Designing a minibinder for Emiliania huxleyi Enhancer of rudimentary

The binder covered a face of Enhancer of rudimentary built mainly from beta strands, where the target's I37, L39, W51 and L102 lay among the charged R49, E53 and D98. The 94-residue starting design laid a helix across this face and paired a strand with the target's backbone at Y111. All complexes were modelled, and every binding outcome was a prediction drawn from them, not a measurement.

Target sequence: MASTRKPGQVARGQPRKLAAPKPQQVSQGAGAGGHTIMLLQETKNLATRTWSEHPTLRQALDYFVSSYERQLKALNPQARELSYTVEDLHVYIDSMADLSALIFAPATKHYMPRNKTYLKQQLLLQLQSAAR

Starting binder: MPKEFELEGKNYDGEKVYVEVIELREDDKEKYYEIVLEIPDKTLAVLYRAIFDLLQSLPGGYDDDDEFVISVIIEEDEEKGQYRVILIVKPEEE

Folding the sequences together gives this model.
């Protein structure tokens, strides 16, 4: 596969300034992750792609867990309580066509793209922390 | 590679996304790519979908086995009423 293509069509019509990023309203003393943009794609059908943005990585992961729990409730609407493990959540993530994030790094002032592997680890850490 | 990211008439919430690739070379130190997306609508859904589509199409993507470091700059162009996104793709440092 040609992983690198010839950039024969480099357009120079719009030199852009590398402007200062939008204010990153990262909560003071929050974990490592600042402003976070998540993409969720349930199936291979592109129409199932959704996005969300959150002030911190923690909040983005909370949103993801809430979304997962809503889906569990939809599958078992008569269930009195939800019961799942981190492994169940990881299996669900592995079944998704995509789960990705752009996480703002205050030190560089850039967004860092992160894939499923990174997010699964962060979810584990966050859920372990919340159980305390 | 740039024209393939133009999304050639694809519409995300009714807009096309335009992609320009600008190859930046810093003397003889390091070669890297700067990929510019122009999203002529301030619709966040279009913005985020275009960014993630582009990330998925990059060689190596953003999987754990990537040889490249990718970072993303998101700017609002108030004058044009649009978003500008800059992807910086560098080889991983030794």
């Amino acid at each position: 596969m040609a992983s690198t293509r010839k950039p024969g069509q480099v357009a120079r019509g719009q030199p852009r300034k590398l402007a200062a990023p939008k204010p990153q309203q990262v909560s003071q003393g929050a974990g490592a992750g600042g402003h976070t943009i998540m993409l969720l794609q349930e199936t291979k059908n592109l129409a199932t792609r959704t996005w969300s943005e959150h002030p911190t990585l923690r909040q983005a992961l909370d949103y993801f867990v809430s979304s997962y729990e809503r889906q569990l409730k939809a599958l078992n609407p008569q269930a009195r309580e939800l019961s799942y493990t981190v492994e169940d959540l990881h299996v669900y993530i592995d079944s998704m066509a995509d789960l990705s994030a752009l996480i703002f790094a205050p030190a560089t002032k850039h967004y860092m793209p992160r894939n499923k592997t990174y997010l699964k680890q962060q979810l584990l850490l966050q859920l372990q922390s919340a159980a305390r | 590679m740039p024209k393939e990211f133009e999304l050639e008439g694809k519409n995300y919430d009714g807009e096309k996304v335009y992609v320009e690739v600008i190859e930046l070379r810093e003397d003889d130190k390091e070669k890297y790519y700067e990929i510019v997306l122009e999203i002529p609508d301030k619709t966040l859904a279009v913005l985020y979908r275009a960014i993630f589509d582009l990330l998925q199409s990059l060689p190596g993507g953003y999987d754990d086995d990537d040889e490249f470091v990718i970072s993303v700059i998101i700017e609002e162009d108030e004058e044009k009423g649009q978003y500008r996104v800059i992807l910086i793709v560098k080889p991983e440092e030794e």

Substitutions always refer to the binder. Each mutant was built on and compared with the current lead, initially the starting design.

E76Y, K80E and I86F removed a salt bridge to target K22 and changed two residues without steady contacts. The predicted binding verdict was unfavorable. Y76 rested against target A19, probably a poor exchange for the charge pair.

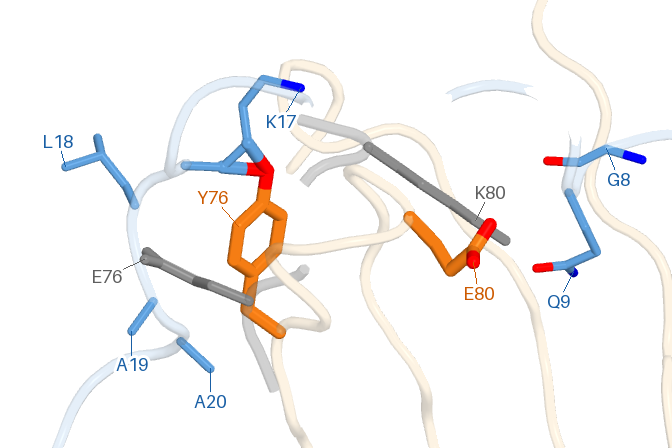
E76Y and K80E near target K17, L18 and A19, with old side chains gray, new ones orange and target residues blue. Each close-up shows one of several predicted models, with close polar atoms joined by dashes; only those that persist from model to model count as bonds in the text.

Y12F, L44K and D63E changed a noncontacting tyrosine, a leucine lying against target W51 and an aspartate grazing target N115. They rendered the binder stickier in the model, and this mutant became the current lead. K44 formed a salt bridge with target E53, E63 hydrogen-bonded to target N115, and binder D64 paired with target R114. Any of these polar links could have helped.

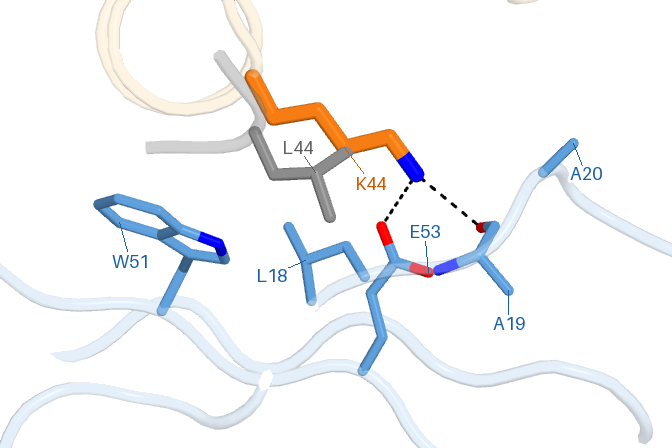
L44K beside target W51 and E53.

F52R and Q56K replaced a phenylalanine nestled among target L39, L40, Q41, R49 and D98, and a glutamine hydrogen-bonded to target Q41 and D98. The target was predicted to be held about equally tightly, so the lead stood. Both new residues formed salt bridges with D98, perhaps offset by lost packing and repulsion between R52 and target R49.

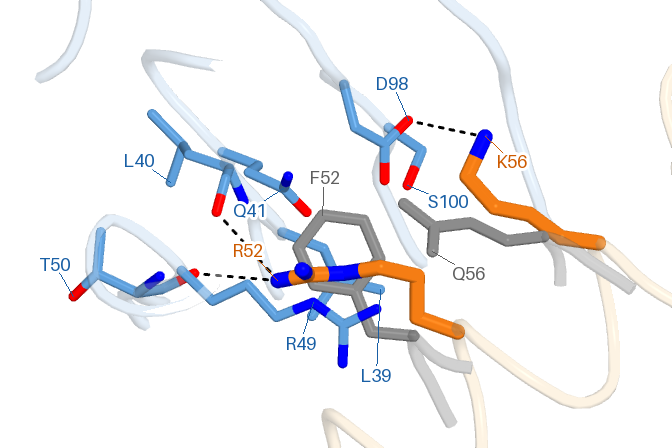
F52R and Q56K among target L39, R49 and D98.

Q56N and S71D shortened that glutamine and replaced a serine that hydrogen-bonded to target H110 and touched M112. The modelled binder appeared to bind less tightly. N56 reached only D98, and D71 touched H110 without bonding to it, so the two missing hydrogen bonds were a plausible cause.

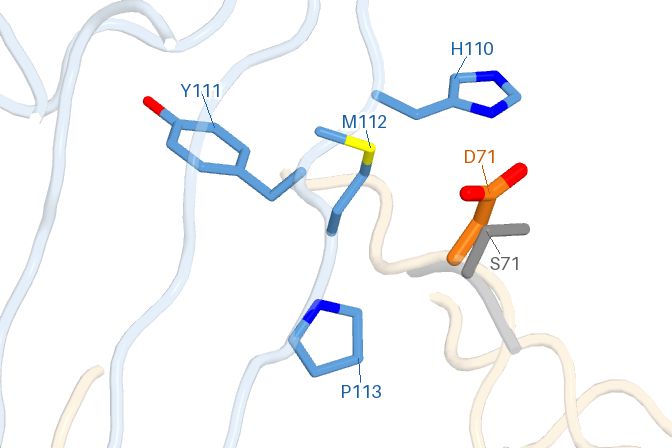
S71D beside target H110 and M112.

N11D, Q56K and D65K changed the same glutamine and two loop residues with no stable contacts. The computed verdict went against them. D11 and K65 only brushed the target. K56 paired with target D98 but lost Q41 and sat near target R49, whose like charge may have opposed it.

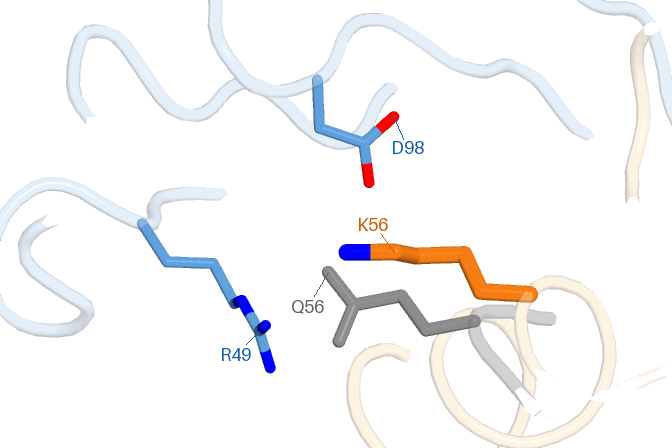
Q56K with target R49 and D98.

F52I, D53Y and L55S altered the helix at its phenylalanine, its salt bridge to target R49 and its leucine against target P113. They made the binder far less sticky in the prediction. I52 kept only target L39, Y53 found no partner, S55 still touched P113, and binder Q56 lost its bond to target D98. The combined loss of nonpolar bulk and polar links probably mattered.

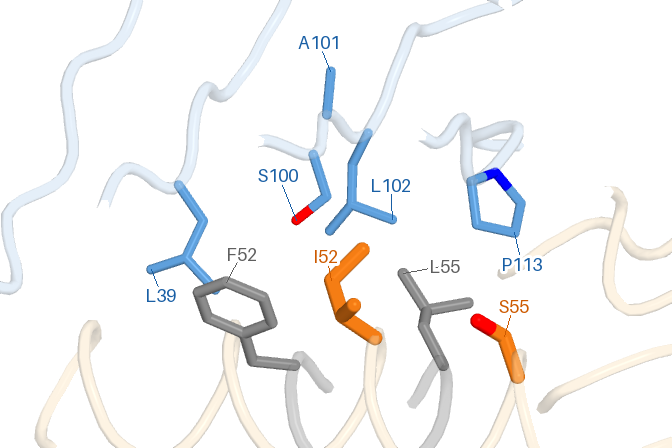
F52I and L55S near target L39, L102 and P113.

F52W and E63D enlarged the ring beside target L39 and shortened the glutamate bonded to target N115. The expected hold on the target was about the same, and neither was kept. W52 preserved the packing and added a hydrogen bond to target D98, while D63 lost its bond, possibly an even trade.

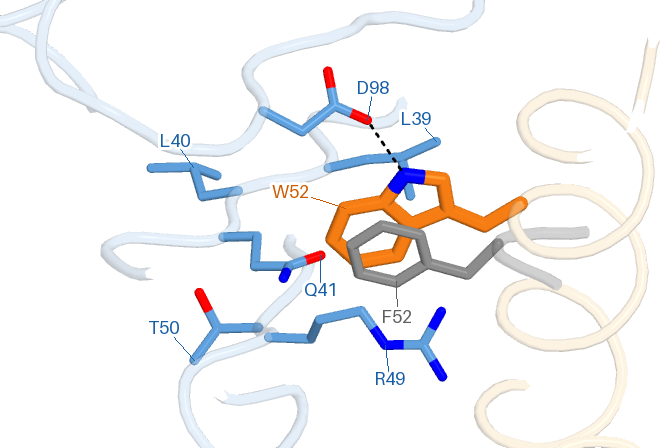
F52W among target L39, Q41, R49 and D98.

N11D, G60P and E67L changed three loop residues, none in steady contact with the target. The binder appeared to bind more tightly in the model, making this the current lead. D11 formed a salt bridge with target R49 and binder K44 settled against target W51, although binder Y62 left target P113, R114 and N115. The new charge pair may have helped, as might a loop stiffened by proline.

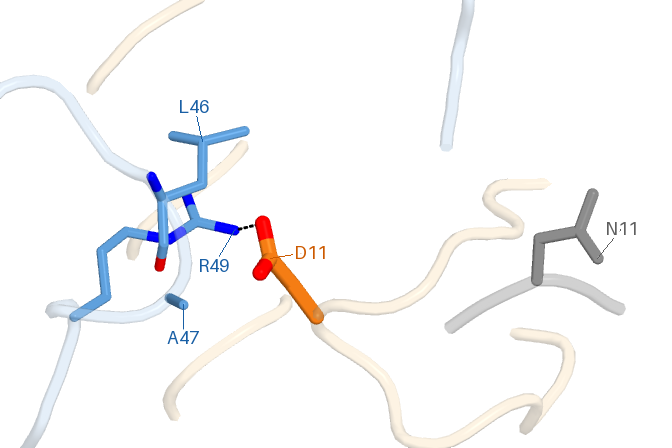
N11D near target L46, A47 and R49.

D53K and D65K reversed the charges of an aspartate paired with target R49 and another with no lasting contact. The predicted verdict was favorable, and both were carried into the current lead. K53 merely grazed R49 and K65 had no steady partner, so contacts did not explain the gain. With D11 available to pair with that arginine, D53 may have been dispensable.

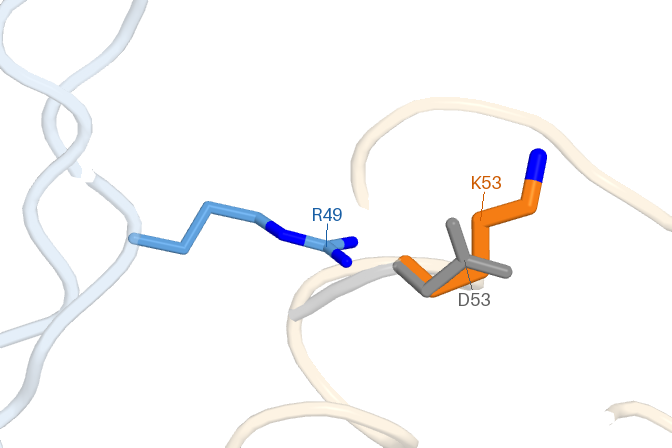
D53K beside target R49.

E34W, F52A and E76F replaced a glutamate paired with target R16, the helix phenylalanine and a glutamate skimming target K22 and Q24. They left the modelled binder about as sticky as before and were not retained. Neither new ring engaged the target, A52 touched only target L39, and binder D11 and Q56 lost their polar links. Binder L55 regained target P113, but that hardly explained such tolerance.

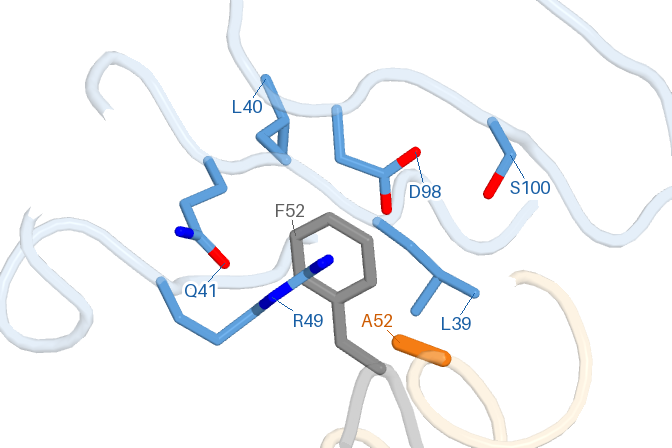
F52A with target L39, Q41, R49 and D98.

R49A and F52R removed the binder's own R49, which lay in faint contact with target R49, and again replaced the phenylalanine. The target was predicted to be held just as firmly, leaving the lead unchanged. R52 paired with target D98 and hydrogen-bonded to the backbone of target L40 and T50, perhaps compensating for the lost links from binder D11 to target R49 and binder Q56 to target Q41.

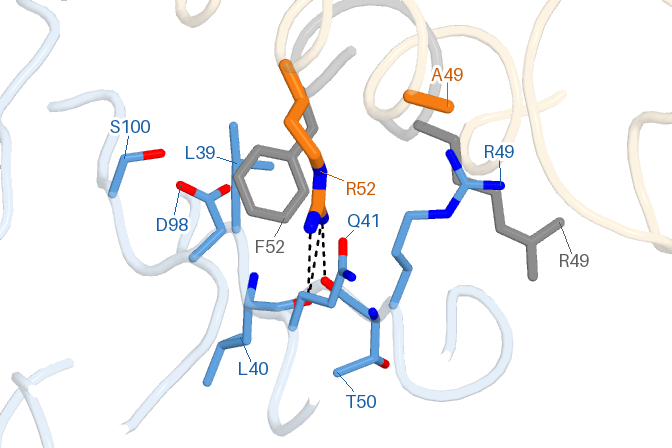
F52R and R49A near target L40, R49, T50 and D98.

E30Y, F52R and Q82E combined that replacement of the phenylalanine with changes at two noncontacting positions. Modelled binding appeared less tight. R52 again paired with target D98, but both it and binder R49 lay close to target R49. Crowded positive charge may have contributed, though R52 had been tolerated near that arginine before.

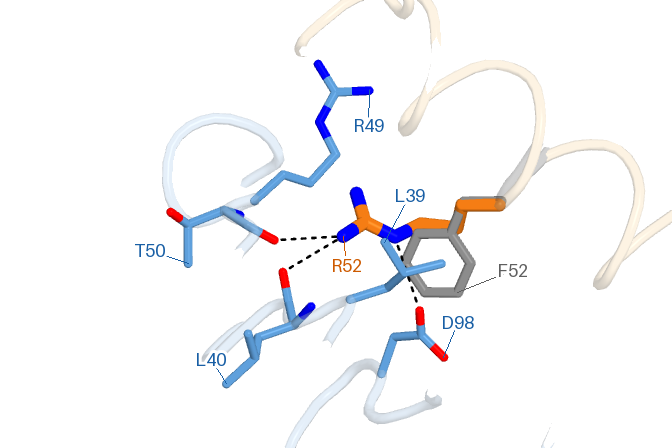
F52R among target L39, R49 and D98.

F52H and V72M changed the phenylalanine and a valine that touched target L102 and shared backbone hydrogen bonding with target Y111. The computed verdict was unfavorable. H52 bonded to target D98 but lost Q41, while M72 kept the strand pairing and added contact with Y111. Methionine's lower preference for strands may have counted, but the contacts gave no clear cause.

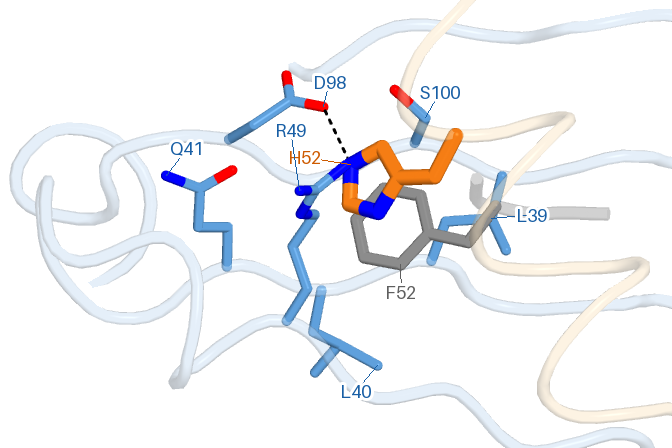
F52H among target L39, Q41, R49 and D98.

F52W, K53D and E78K changed the phenylalanine, the lysine grazing target R49 and a noncontacting loop glutamate. They rendered the binder less sticky in the model. W52 bonded to target D98 and D53 restored its salt bridge with R49, while binder Q56 lost target Q41. Tryptophan had been tolerated earlier, hinting that lysine suited position 53 better, although K78 could also have been responsible.

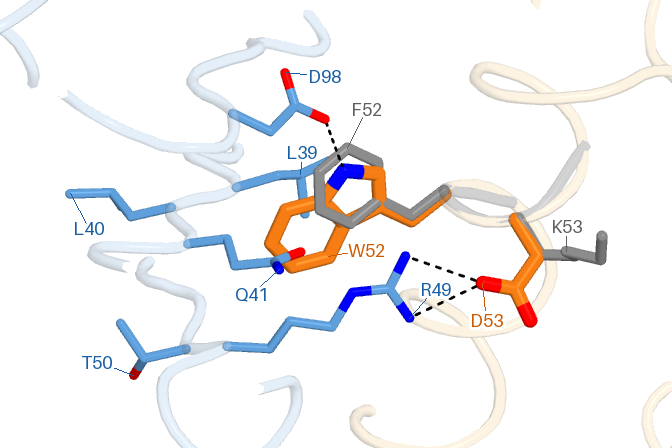
F52W and K53D near target L39, R49 and D98.

L24V, E34Q and R84K changed a noncontacting leucine and two residues at target R16, one attracting it and one sharing its charge. The predicted hold was about equal, and the lead was retained. The binder took a different pose, with none of the three new residues in steady contact. Losing an attraction and a repulsion together may have cancelled out.

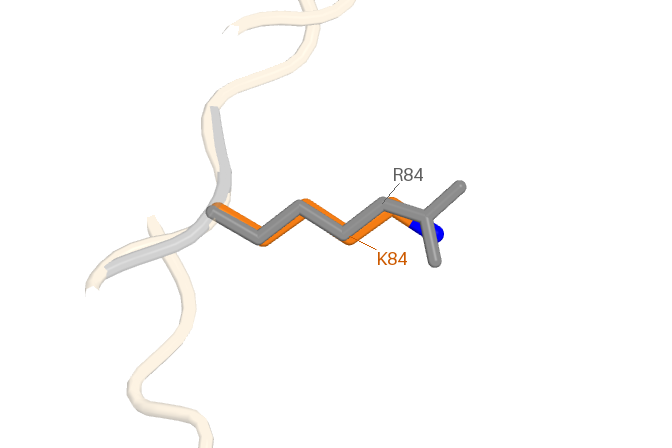
R84K, with no target residue close enough to be drawn.

E38P and L58F altered a strand residue and a loop residue, neither steadily touching the target. The binder appeared to bind far less tightly in the model. The new residues made no stable contacts either, and binder F52 and Q56 lost some packing. Proline lacks a backbone NH and may have disrupted the binder's sheet, though it was not tested alone.

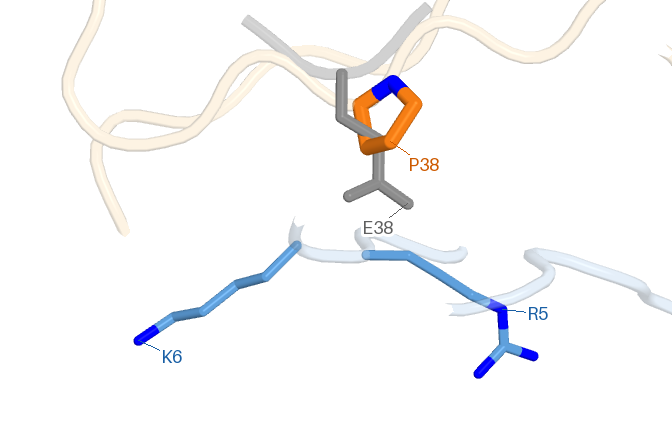
E38P near target R5 and K6.

K16E and P59V changed two loop residues without regular target contacts. The predicted verdict went against the pair. The binder adopted a different pose in which E16 just brushed target P7, and local contacts did not account for the decline.

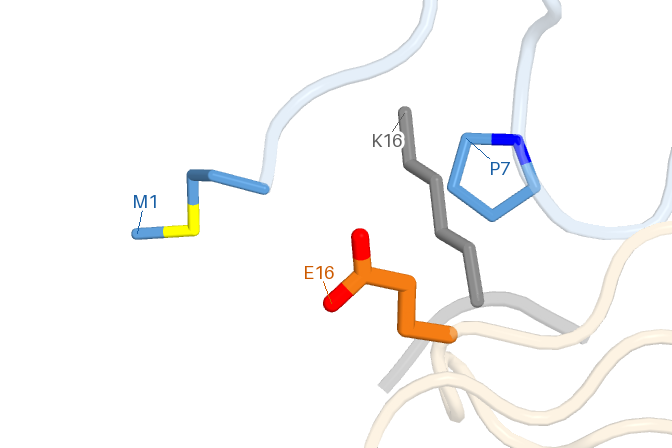
K16E near target M1 and P7.

The best design overall was the lead established by D53K and D65K, which also carried N11D, Y12F, L44K, G60P, D63E and E67L. It was predicted to bind far better than the start, with a confidently modelled interface.

Final binder: MPKEFELEGKDFDGEKVYVEVIELREDDKEKYYEIVLEIPDKTKAVLYRAIFKLLQSLPPGYEDKDLFVISVIIEEDEEKGQYRVILIVKPEEE

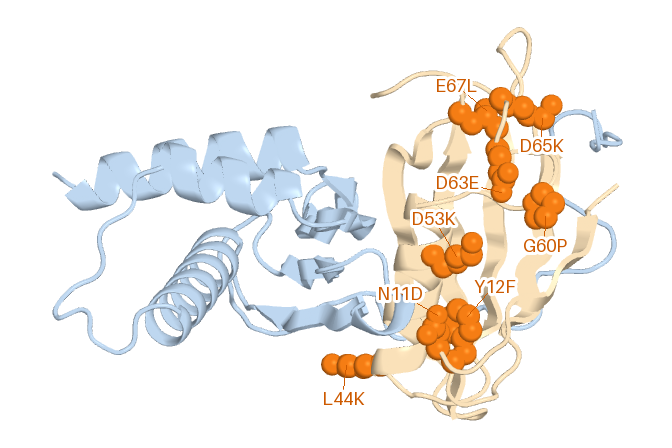
The final complex, with the target pale blue, the binder pale orange and side chains that differ from the start as orange spheres.

The predictions favored a helix with nonpolar packing and polar partners around it. Binder Y48 covered target I37 and W51 and hydrogen-bonded to E53, while binder I51 met target L102. Binder residues 71 to 74 ran along target H110 and Y111, with a small hydrogen-bonding serine followed by branched nonpolar side chains. Of these residues, only S71 and V72 were varied, both in mutants predicted to bind more weakly.

Around that core, the models favored a lysine at binder 44 for target E53, an acid at binder 11 for target R49, a glutamine at binder 56 spanning target Q41 and D98, and lysines at binder 53 and 65. These preferences all came from combined substitutions. Phenylalanine suited binder 52, although tryptophan, arginine and even alanine were tolerated in some combinations. The predictions argued against proline in the strand at binder 38, against stripping the helix at 52, 53 and 55 together, and against assuming that another salt bridge would by itself tighten binding.